An antibody Fv against eel beta-microseminoprotein

The surface that this Fv covers on beta-microseminoprotein from eels (Anguilliformes) consists of a beta-strand edge and the loops beside it. It presents exposed backbone, methionine side chains and charges of both signs.

Target sequence: MGALAGATHCQDIVDKTWHAIGSTWRNSACQDCSCNGCCDGFSTPVSIPDDCMMEFDSKQCEYNVFKKADHTQSCVVLSAVGK

Starting design: VH: DVQLQESGPSLVKPSQTLSLTCSVTGDSITSDAWSWIRKFPGNRLEYMGFVSTSGKTRYNPSLKSRISITRDTSKNQYYLDLNSVTTEDTATYYCANETKYYWGQGTLVTVSA VL: DIVLTQSPATLSVTPGNSVSLSCRASQSVSKNLHWYQQKSHESPRLLIKYVSTLESGIPSRFSGSGSGTDFTLSINSVETEDFGMYFCQQTLSFPITFGGGTKLEIK

Co-folded model of the target and the binder:
Amino acid sequence: MGALAGATHCQDIVDKTWHAIGSTWRNSACQDCSCNGCCDGFSTPVSIPDDCMMEFDSKQCEYNVFKKADHTQSCVVLSAVGK
Amino acid sequence: DVQLQESGPSLVKPSQTLSLTCSVTGDSITSDAWSWIRKFPGNRLEYMGFVSTSGKTRYNPSLKSRISITRDTSKNQYYLDLNSVTTEDTATYYCANETKYYWGQGTLVTVSA
Amino acid sequence: DIVLTQSPATLSVTPGNSVSLSCRASQSVSKNLHWYQQKSHESPRLLIKYVSTLESGIPSRFSGSGSGTDFTLSINSVETEDFGMYFCQQTLSFPITFGGGTKLEIK
């Protein structure tokens, strides 16, 4: 976490953008941030069926979970962590 | 008993399109997803993308719009096209099926002026 | 992308001794970790799928263990035909990624 001398702004280290103290924003890593830190703005699956895989969608800031053999068929997420 | 065999040119000039064919025997290409994977000098492997049972494709974002994977179900073949190649695309190219982990023999493609 | 880091890069062993090969993931891959052997001028051969399930036709001296981010391939009593390259692969998250490999060679 970067900050200006005099504590009026801080820098998002992912995007190198400057933000006022007290503000909130979402960075290009899909994190929800303030000058106090960032956390993921998405849930991360930790268990999915063996015949499935997942892919992060950076536009929607979420994981899509789908069949390995047919990506048009979605899968149930068995468990997840995060937001 | 599934077998995969890559074919295509072994030498491609920079800025051209690298085009490869994978011939599949022992299974229908509509019964699985089929992928392309390449191995660079120095043993680094890169998953390039696949065509699914429905015919839809997904590509490694590292290749952006340079990659196209297509298939011809009547010939039981699927194809790789990689556009605008550079010497950094020199690698051994493998075809593979997604769910059973069978790989082809591999074909070395050198990109050189 | 999930980075898989294999260590050591090269492992020298006298046949008859046992070895362990490491694969670490930059984030959890759950059980979606597979091991391949690749000998010179051959395609990769699947040894172990889903961490610990031995592929049909693979000798029982090969075994796998681990979970989450830390995985191990073990070869009990290495035989001369075991020398070659070993790769780990994760299939949880697209794009599928591979480790940099461990070369197993005769001491």
């Amino acid at each position: 976490m970067g900050a200006l001398a005099g504590a009026t702004h801080c820098q998002d280290i992912v995007d190198k953008t400057w933000h006022a103290i007290g503000s909130t924003w979402r960075n290009s890593a899909c994190q929800d941030c303030s000058c106090n830190g960032c956390c993921d703005g998405f849930s991360t699956p930790v268990s999915i069926p063996d015949d499935c895989m997942m892919e992060f969608d950076s536009k929607q800031c979420e994981y899509n979970v789908f069949k390995k053999a047919d990506h048009t068929q979605s899968c149930v997420v068995l468990s997840a962590v995060g937001k | 008993d599934v077998q995969l065999q890559e074919s295509g040119p072994s030498l491609v000039k920079p800025s051209q399109t690298l085009s490869l064919t994978c011939s599949v025997t022992g299974d229908s290409i509509t019964s699985d997803a089929w992928s392309w994977i390449r191995k660079f000098p120095g043993n680094r492997l890169e998953y390039m993308g696949f065509v699914s049972t429905s015919g839809k494709t997904r590509y490694n974002p590292s290749l952006k719009s340079r990659i196209s994977i297509t298939r011809d179900t009547s010939k039981n073949q699927y194809y790789l096209d990689l556009n605008s190649v550079t010497t950094e695309d020199t690698a051994t190219y493998y075809c593979a099926n997604e769910t059973k982990y069978y790989w082809g023999q591999g074909t070395l493609v050198t990109v050189s002026a | 992308d999930i980075v898989l880091t294999q260590s050591p890069a090269t492992l020298s062993v006298t046949p008859g001794n046992s070895v362990s090969l490491s694969c670490r993931a930059s984030q959890s891959v759950s059980k979606n970790l597979h091991w391949y052997q690749q000998k010179s001028h051959e395609s990769p051969r699947l040894l172990i799928k889903y961490v610990s399930t031995l592929e049909s036709g693979i000798p029982s001296r090969f075994s796998g263990s681990g979970s989450g981010t830390d995985f191990t391939l073990s070869i009990n009593s290495v035989e001369t035909e075991d020398f070659g390259m070993y790769f780990c692969q994760q299939t949880l998250s697209f794009p599928i990624t591979f480790g940099g490999g461990t070369k197993l060679e005769i001491k």

All structures and binding outcomes here are predicted by computation, and none has been measured. Numbering runs sequentially along each chain. Binder residues are marked VH or VL, and unmarked residues belong to the target.

The first variant combines VH Ser54Thr with VL Tyr50Asn. The serine hydrogen-bonds to Asp70, while the tyrosine rests on Asp50 and hydrogen-bonds to its backbone and to Lys68. Per the model, the pair probably lowers affinity, so the starting design stands. No reliable bound arrangement emerges to show which mutation is responsible.

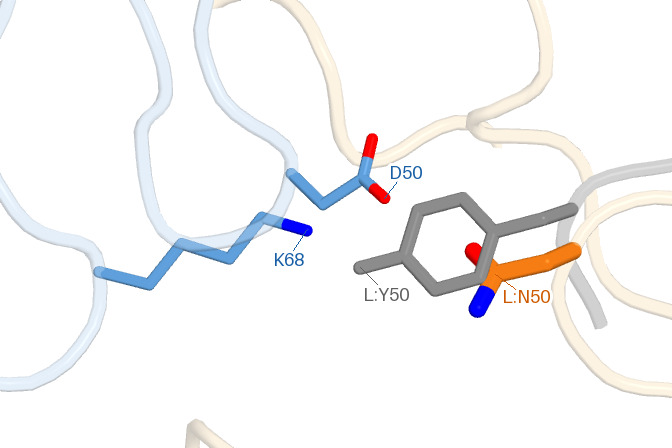
VL Tyr50Asn beside Asp50 and Lys68, with the old side chain gray, the new one orange and target residues blue. The close-ups each come from a single predicted structure, whose polar contacts are dashed; a bond that most other predictions lack is treated as absent in the text.

VL Ser93Leu replaces a serine lying against Met54. When it is introduced, predicted binding improves, and the mutation is carried forward. Leucine meets the same methionine, and its larger nonpolar surface probably suits that flexible, hydrophobic side chain better.

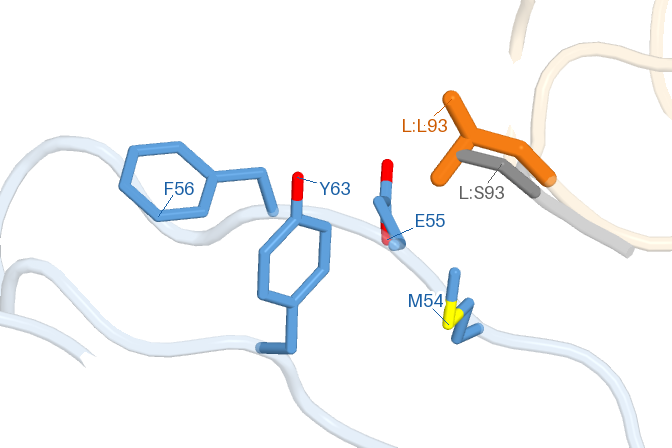
VL Ser93Leu with Met54, Glu55, Phe56 and Tyr63.

VH Glu98Tyr and VL Thr91Val alter two neighbors of Lys68: the glutamate grazes it and the threonine hydrogen-bonds to it. According to the prediction, this variant binds far worse than the best design so far. Both new side chains press against the lysine without bonding to it. Enclosing a charge while removing a polar partner is probably costly, though the two effects are not separated.

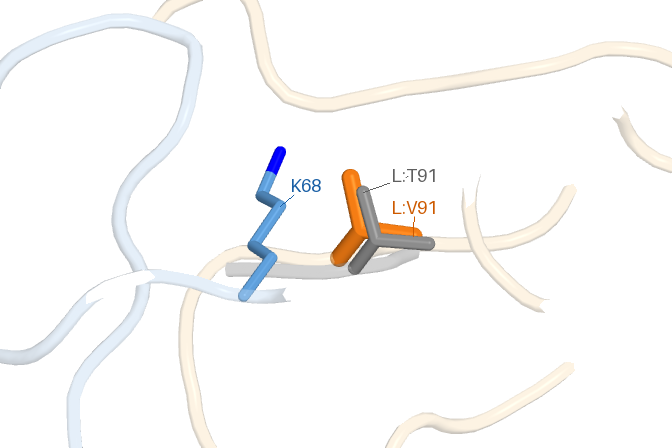
VL Thr91Val beside Lys68.

VH Thr99Asn comes with VL Phe94Tyr. The threonine contacts Lys68 and Ala69; the phenylalanine lies against Met53 and Glu55 and pairs backbone to backbone with Met54. Versus the best design so far, this variant is predicted to be the weaker binder. Tyrosine preserves the phenylalanine's contacts, but asparagine only brushes its neighbors, and VH Thr53 loses a hydrogen bond to Asp70. A looser hold on this loop may be the cause.

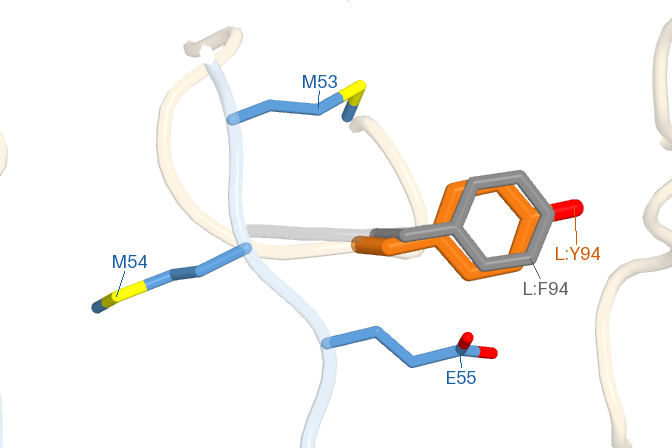
VL Phe94Tyr with Met53, Met54 and Glu55.

VH Arg58His is paired with VL Leu93Ser, which restores serine beside Met54. The arginine lies across Glu55, Phe66 and His71, with a salt bridge to Glu55 and a hydrogen bond to His71. The model suggests that the pair lowers affinity. Histidine hydrogen-bonds to both partners but lacks the salt bridge, and serine scarcely reaches Met53 and Met54. Since the reversion undoes an earlier gain, the histidine's share is uncertain.

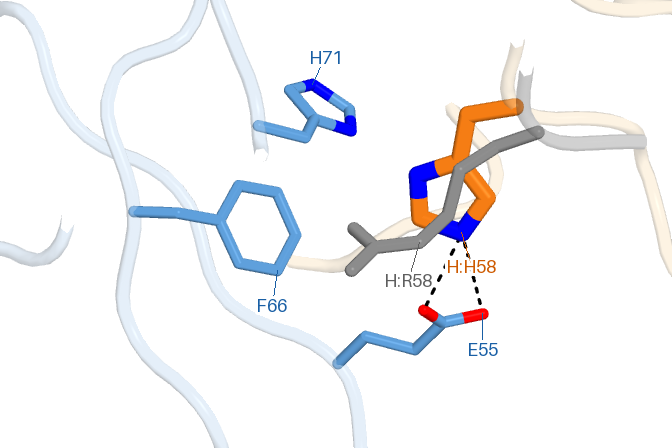
VH Arg58His with Glu55, Phe66 and His71.

VL Thr91Trp, made alone, replaces the threonine that hydrogen-bonds to Lys68. When it enters the best design so far, modelled binding is weakened. The indole contacts Met53 and Lys68, but the hydrogen bond is gone and VH Phe50 parts from His71. Added bulk appears to be a poor substitute for a polar partner to the lysine.

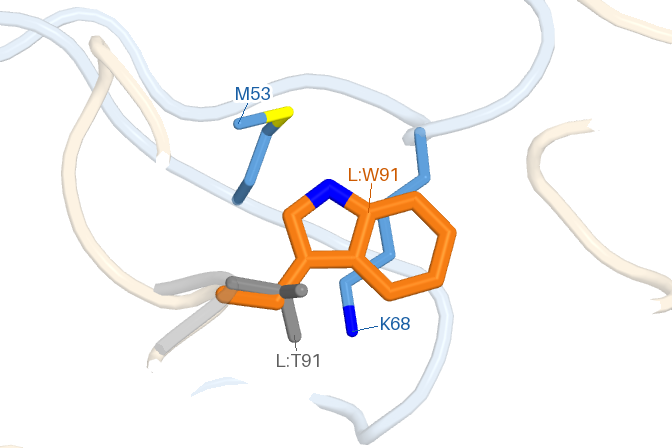
VL Thr91Trp with Met53 and Lys68.

VH Thr53Tyr changes a residue that sits against Ala69 and hydrogen-bonds to its backbone and to Asp70. The prediction has this variant binding far worse than the best design so far. The complex cannot be placed with confidence, so the new contacts are unknown. A large ring may not fit where the two backbones approach so closely.

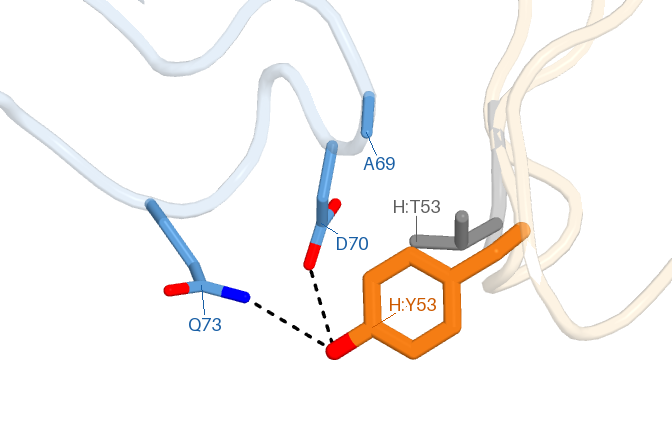
VH Thr53Tyr with Ala69, Asp70 and Gln73.

VL Tyr50Val removes the tyrosine that bonds to both Lys68 and the Asp50 backbone. Against the best design so far, the variant is expected to be the weaker binder. Valine still touches Asp50 but makes neither hydrogen bond, and VL Asn32 also loses its bond to Lys68. The tyrosine's reach and hydroxyl group both seem to matter.

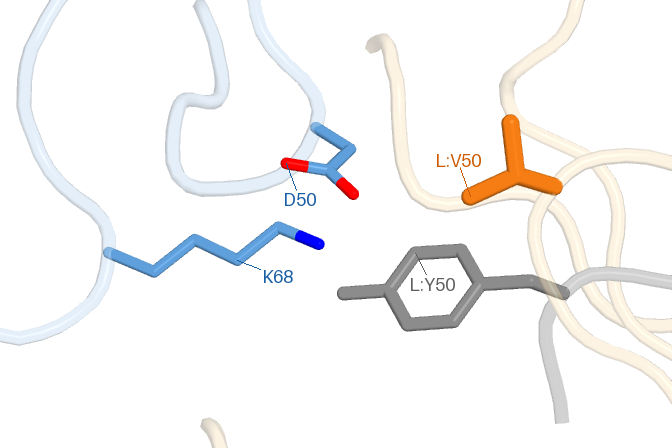
VL Tyr50Val with Asp50 and Lys68.

VH Ala33Tyr enlarges a residue resting on Ala69, while VL Tyr50Asn again replaces the partner of Asp50 and Lys68. Per the model, affinity probably falls sharply. No dependable structure of the complex results. Crowding near Ala69 could add to the loss of the VL tyrosine's bonds, but neither mutation is tested alone.

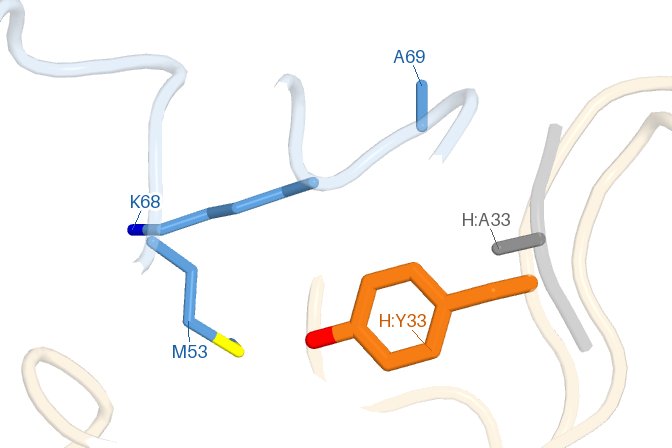
VH Ala33Tyr with Met53, Lys68 and Ala69.

VL Ile96Trp replaces an isoleucine in contact with Met53. With this mutation in place, computed binding is weaker than in the best design so far. Tryptophan reaches both Met53 and Lys68, but VH Thr53 lets go of Asp70, VH Thr99 of Ala69 and VL Phe94 of Glu55. These scattered losses suggest that the ring shifts the whole fit.

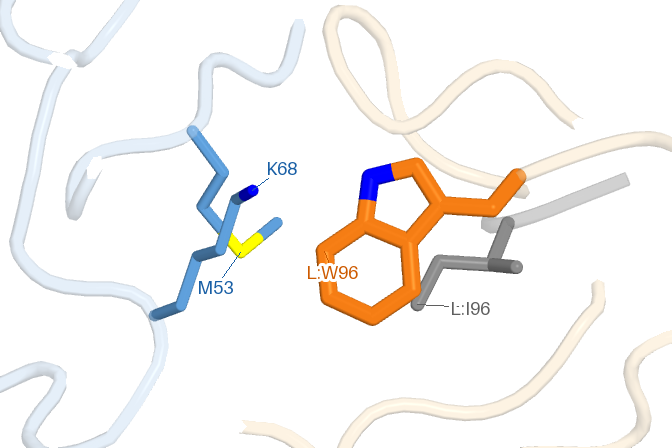
VL Ile96Trp with Met53 and Lys68.

VH Tyr101Ile and VL Leu93Ile change a tyrosine that skims Lys68 and the leucine on Met54. According to the prediction, the variant binds worse than the best design so far. VL Ile93 retains the methionine contact, VH Ile101 has no lasting contact with the target, and VL Asn32 loses its bond to Lys68. Disturbance around the lysine is plausible, although the altered branching beside Met54 may contribute.

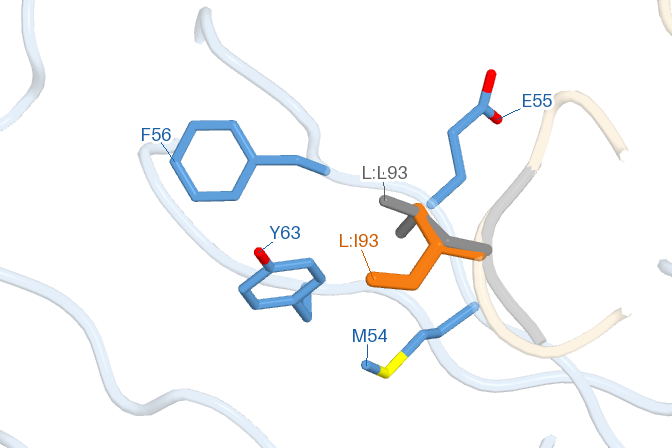
VL Leu93Ile with Met54, Glu55, Phe56 and Tyr63.

VH Arg58Trp and VL Leu93Asn replace the salt-bridge partner of Glu55 and the nonpolar neighbor of Met54. Versus the best design so far, this is predicted to be a much weaker binder. Its position on the target is too uncertain to read contacts from. Giving up a complementary charge and a hydrophobic side chain together is a possible explanation.

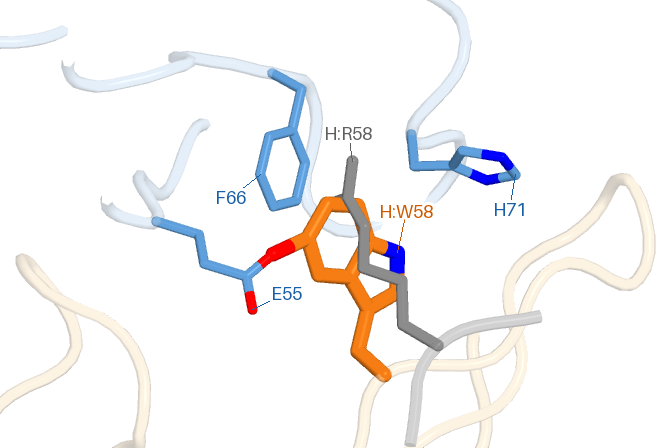
VH Arg58Trp with Glu55, Phe66 and His71.

VL Asn32Lys and VL Thr91Asp put opposite charges in place of two neutral residues that hydrogen-bond to Lys68. The model indicates that the pair probably boosts affinity, and both are carried forward. The aspartate forms a salt bridge with Lys68. The new lysine lies along Ile48 and Asp50 and hydrogen-bonds to the backbone of Pro49, Asp50 and Cys52. Together these gains appear to outweigh its closeness to the like charge of Lys68 and the loss of the bond between VH Arg58 and His71.

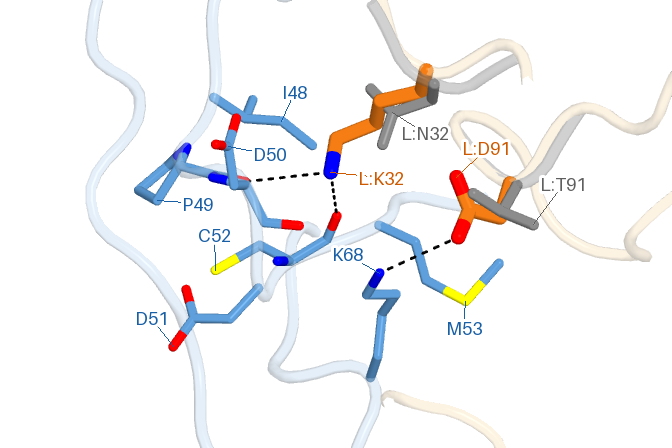
VL Asn32Lys and VL Thr91Asp with Ile48 through Met53 and Lys68.

VH Thr53Val swaps a hydroxyl for a methyl group on the threonine bonded to Ala69 and Asp70. When it is introduced, predicted binding is essentially unchanged, and threonine stays. Valine keeps the backbone-to-backbone bond with Ala69 and contacts both residues, while VH Arg58 regains its bond to His71. Set beside the tyrosine variant, this suggests that compact shape matters more here than the hydroxyl.

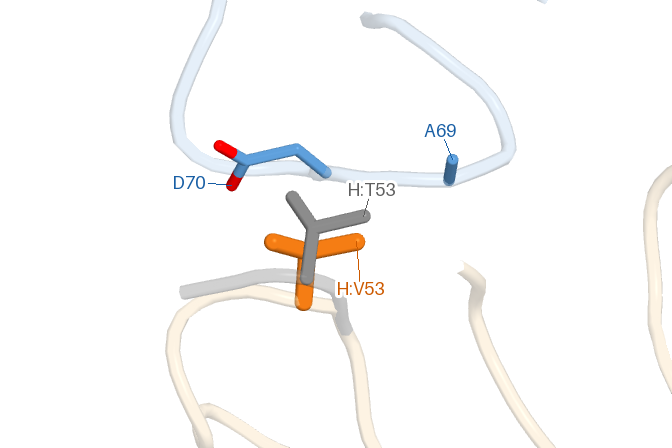
VH Thr53Val with Ala69 and Asp70.

VL Asp91Val replaces the aspartate salt-bridged to Lys68. By the prediction, this variant binds far worse than the best design so far. Valine merely rests against the lysine. VL Lys32 rearranges and gains a salt bridge to Asp50, while VH contacts with Asp70 and Thr72 are lost. This single mutation supports the inference that Lys68 needs a polar, preferably acidic, partner here.

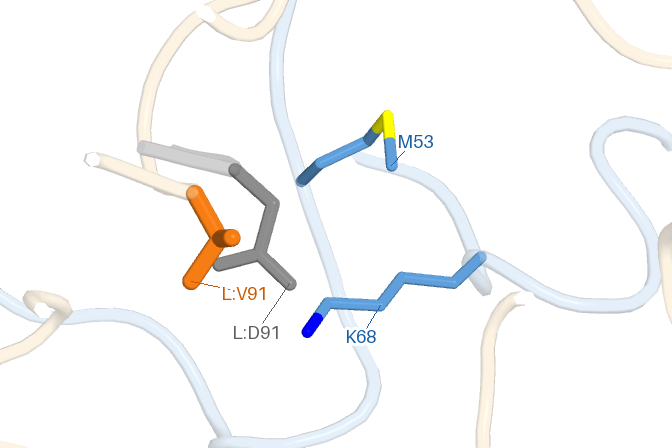
VL Asp91Val with Met53 and Lys68.

VH Glu98Gln neutralizes a glutamate that now lies against Lys68. Versus the best design so far, the variant is predicted to be the stronger binder, and it is kept. Glutamine hydrogen-bonds to the Lys68 backbone, although VH Arg58 loses contact with Phe66. The likely advantage is that an amide can donate a hydrogen bond to a backbone carbonyl, which a carboxylate cannot.

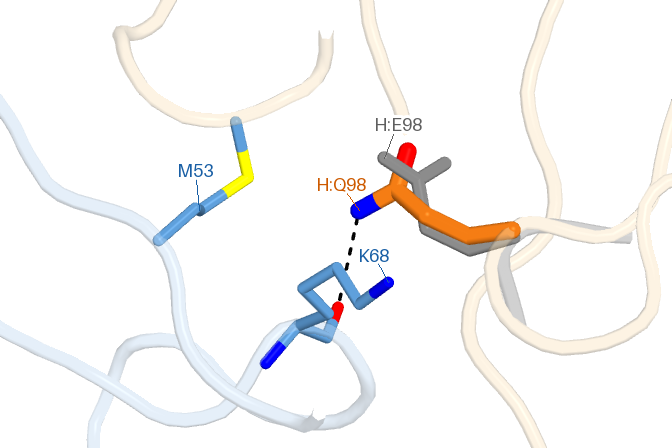
VH Glu98Gln with Met53 and Lys68.

The best design overall carries VH Glu98Gln, VL Asn32Lys, VL Thr91Asp and VL Ser93Leu. It is predicted to bind far better than the start, with moderate confidence in the modelled interface.

Final design: VH: DVQLQESGPSLVKPSQTLSLTCSVTGDSITSDAWSWIRKFPGNRLEYMGFVSTSGKTRYNPSLKSRISITRDTSKNQYYLDLNSVTTEDTATYYCANQTKYYWGQGTLVTVSA VL: DIVLTQSPATLSVTPGNSVSLSCRASQSVSKKLHWYQQKSHESPRLLIKYVSTLESGIPSRFSGSGSGTDFTLSINSVETEDFGMYFCQQDLLFPITFGGGTKLEIK

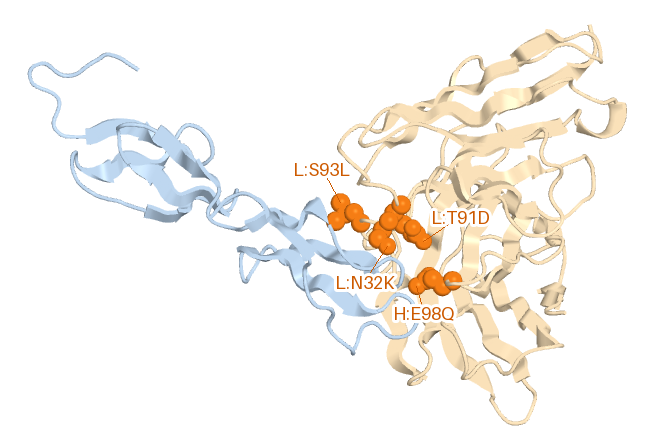
The final complex, with the target pale blue, the binder pale orange and side chains that differ from the start as orange spheres.

The predictions favor a binder that surrounds Lys68 with polar partners: an acid at VL 91, tyrosines at VL 50 and probably VH 101, and an amide at VH 98 for its backbone. Alongside that acid, lysine at VL 32 suits the backbone around Asp50. The strand edge calls for nonpolar side chains at VL 92, 93, 94 and 96 against Met53 and Met54, with backbone bonds from VL 92 and 94 and a VL Leu93 that also reaches Tyr63. A compact residue at VH 53 fits against Ala69. Arginine at VH 58 for Glu55 and a small residue at VH 33 also seem preferred, though only paired mutations test them. The changes to avoid are those that strip polar partners from Lys68 or put large rings at VH 53, VL 91 or VL 96.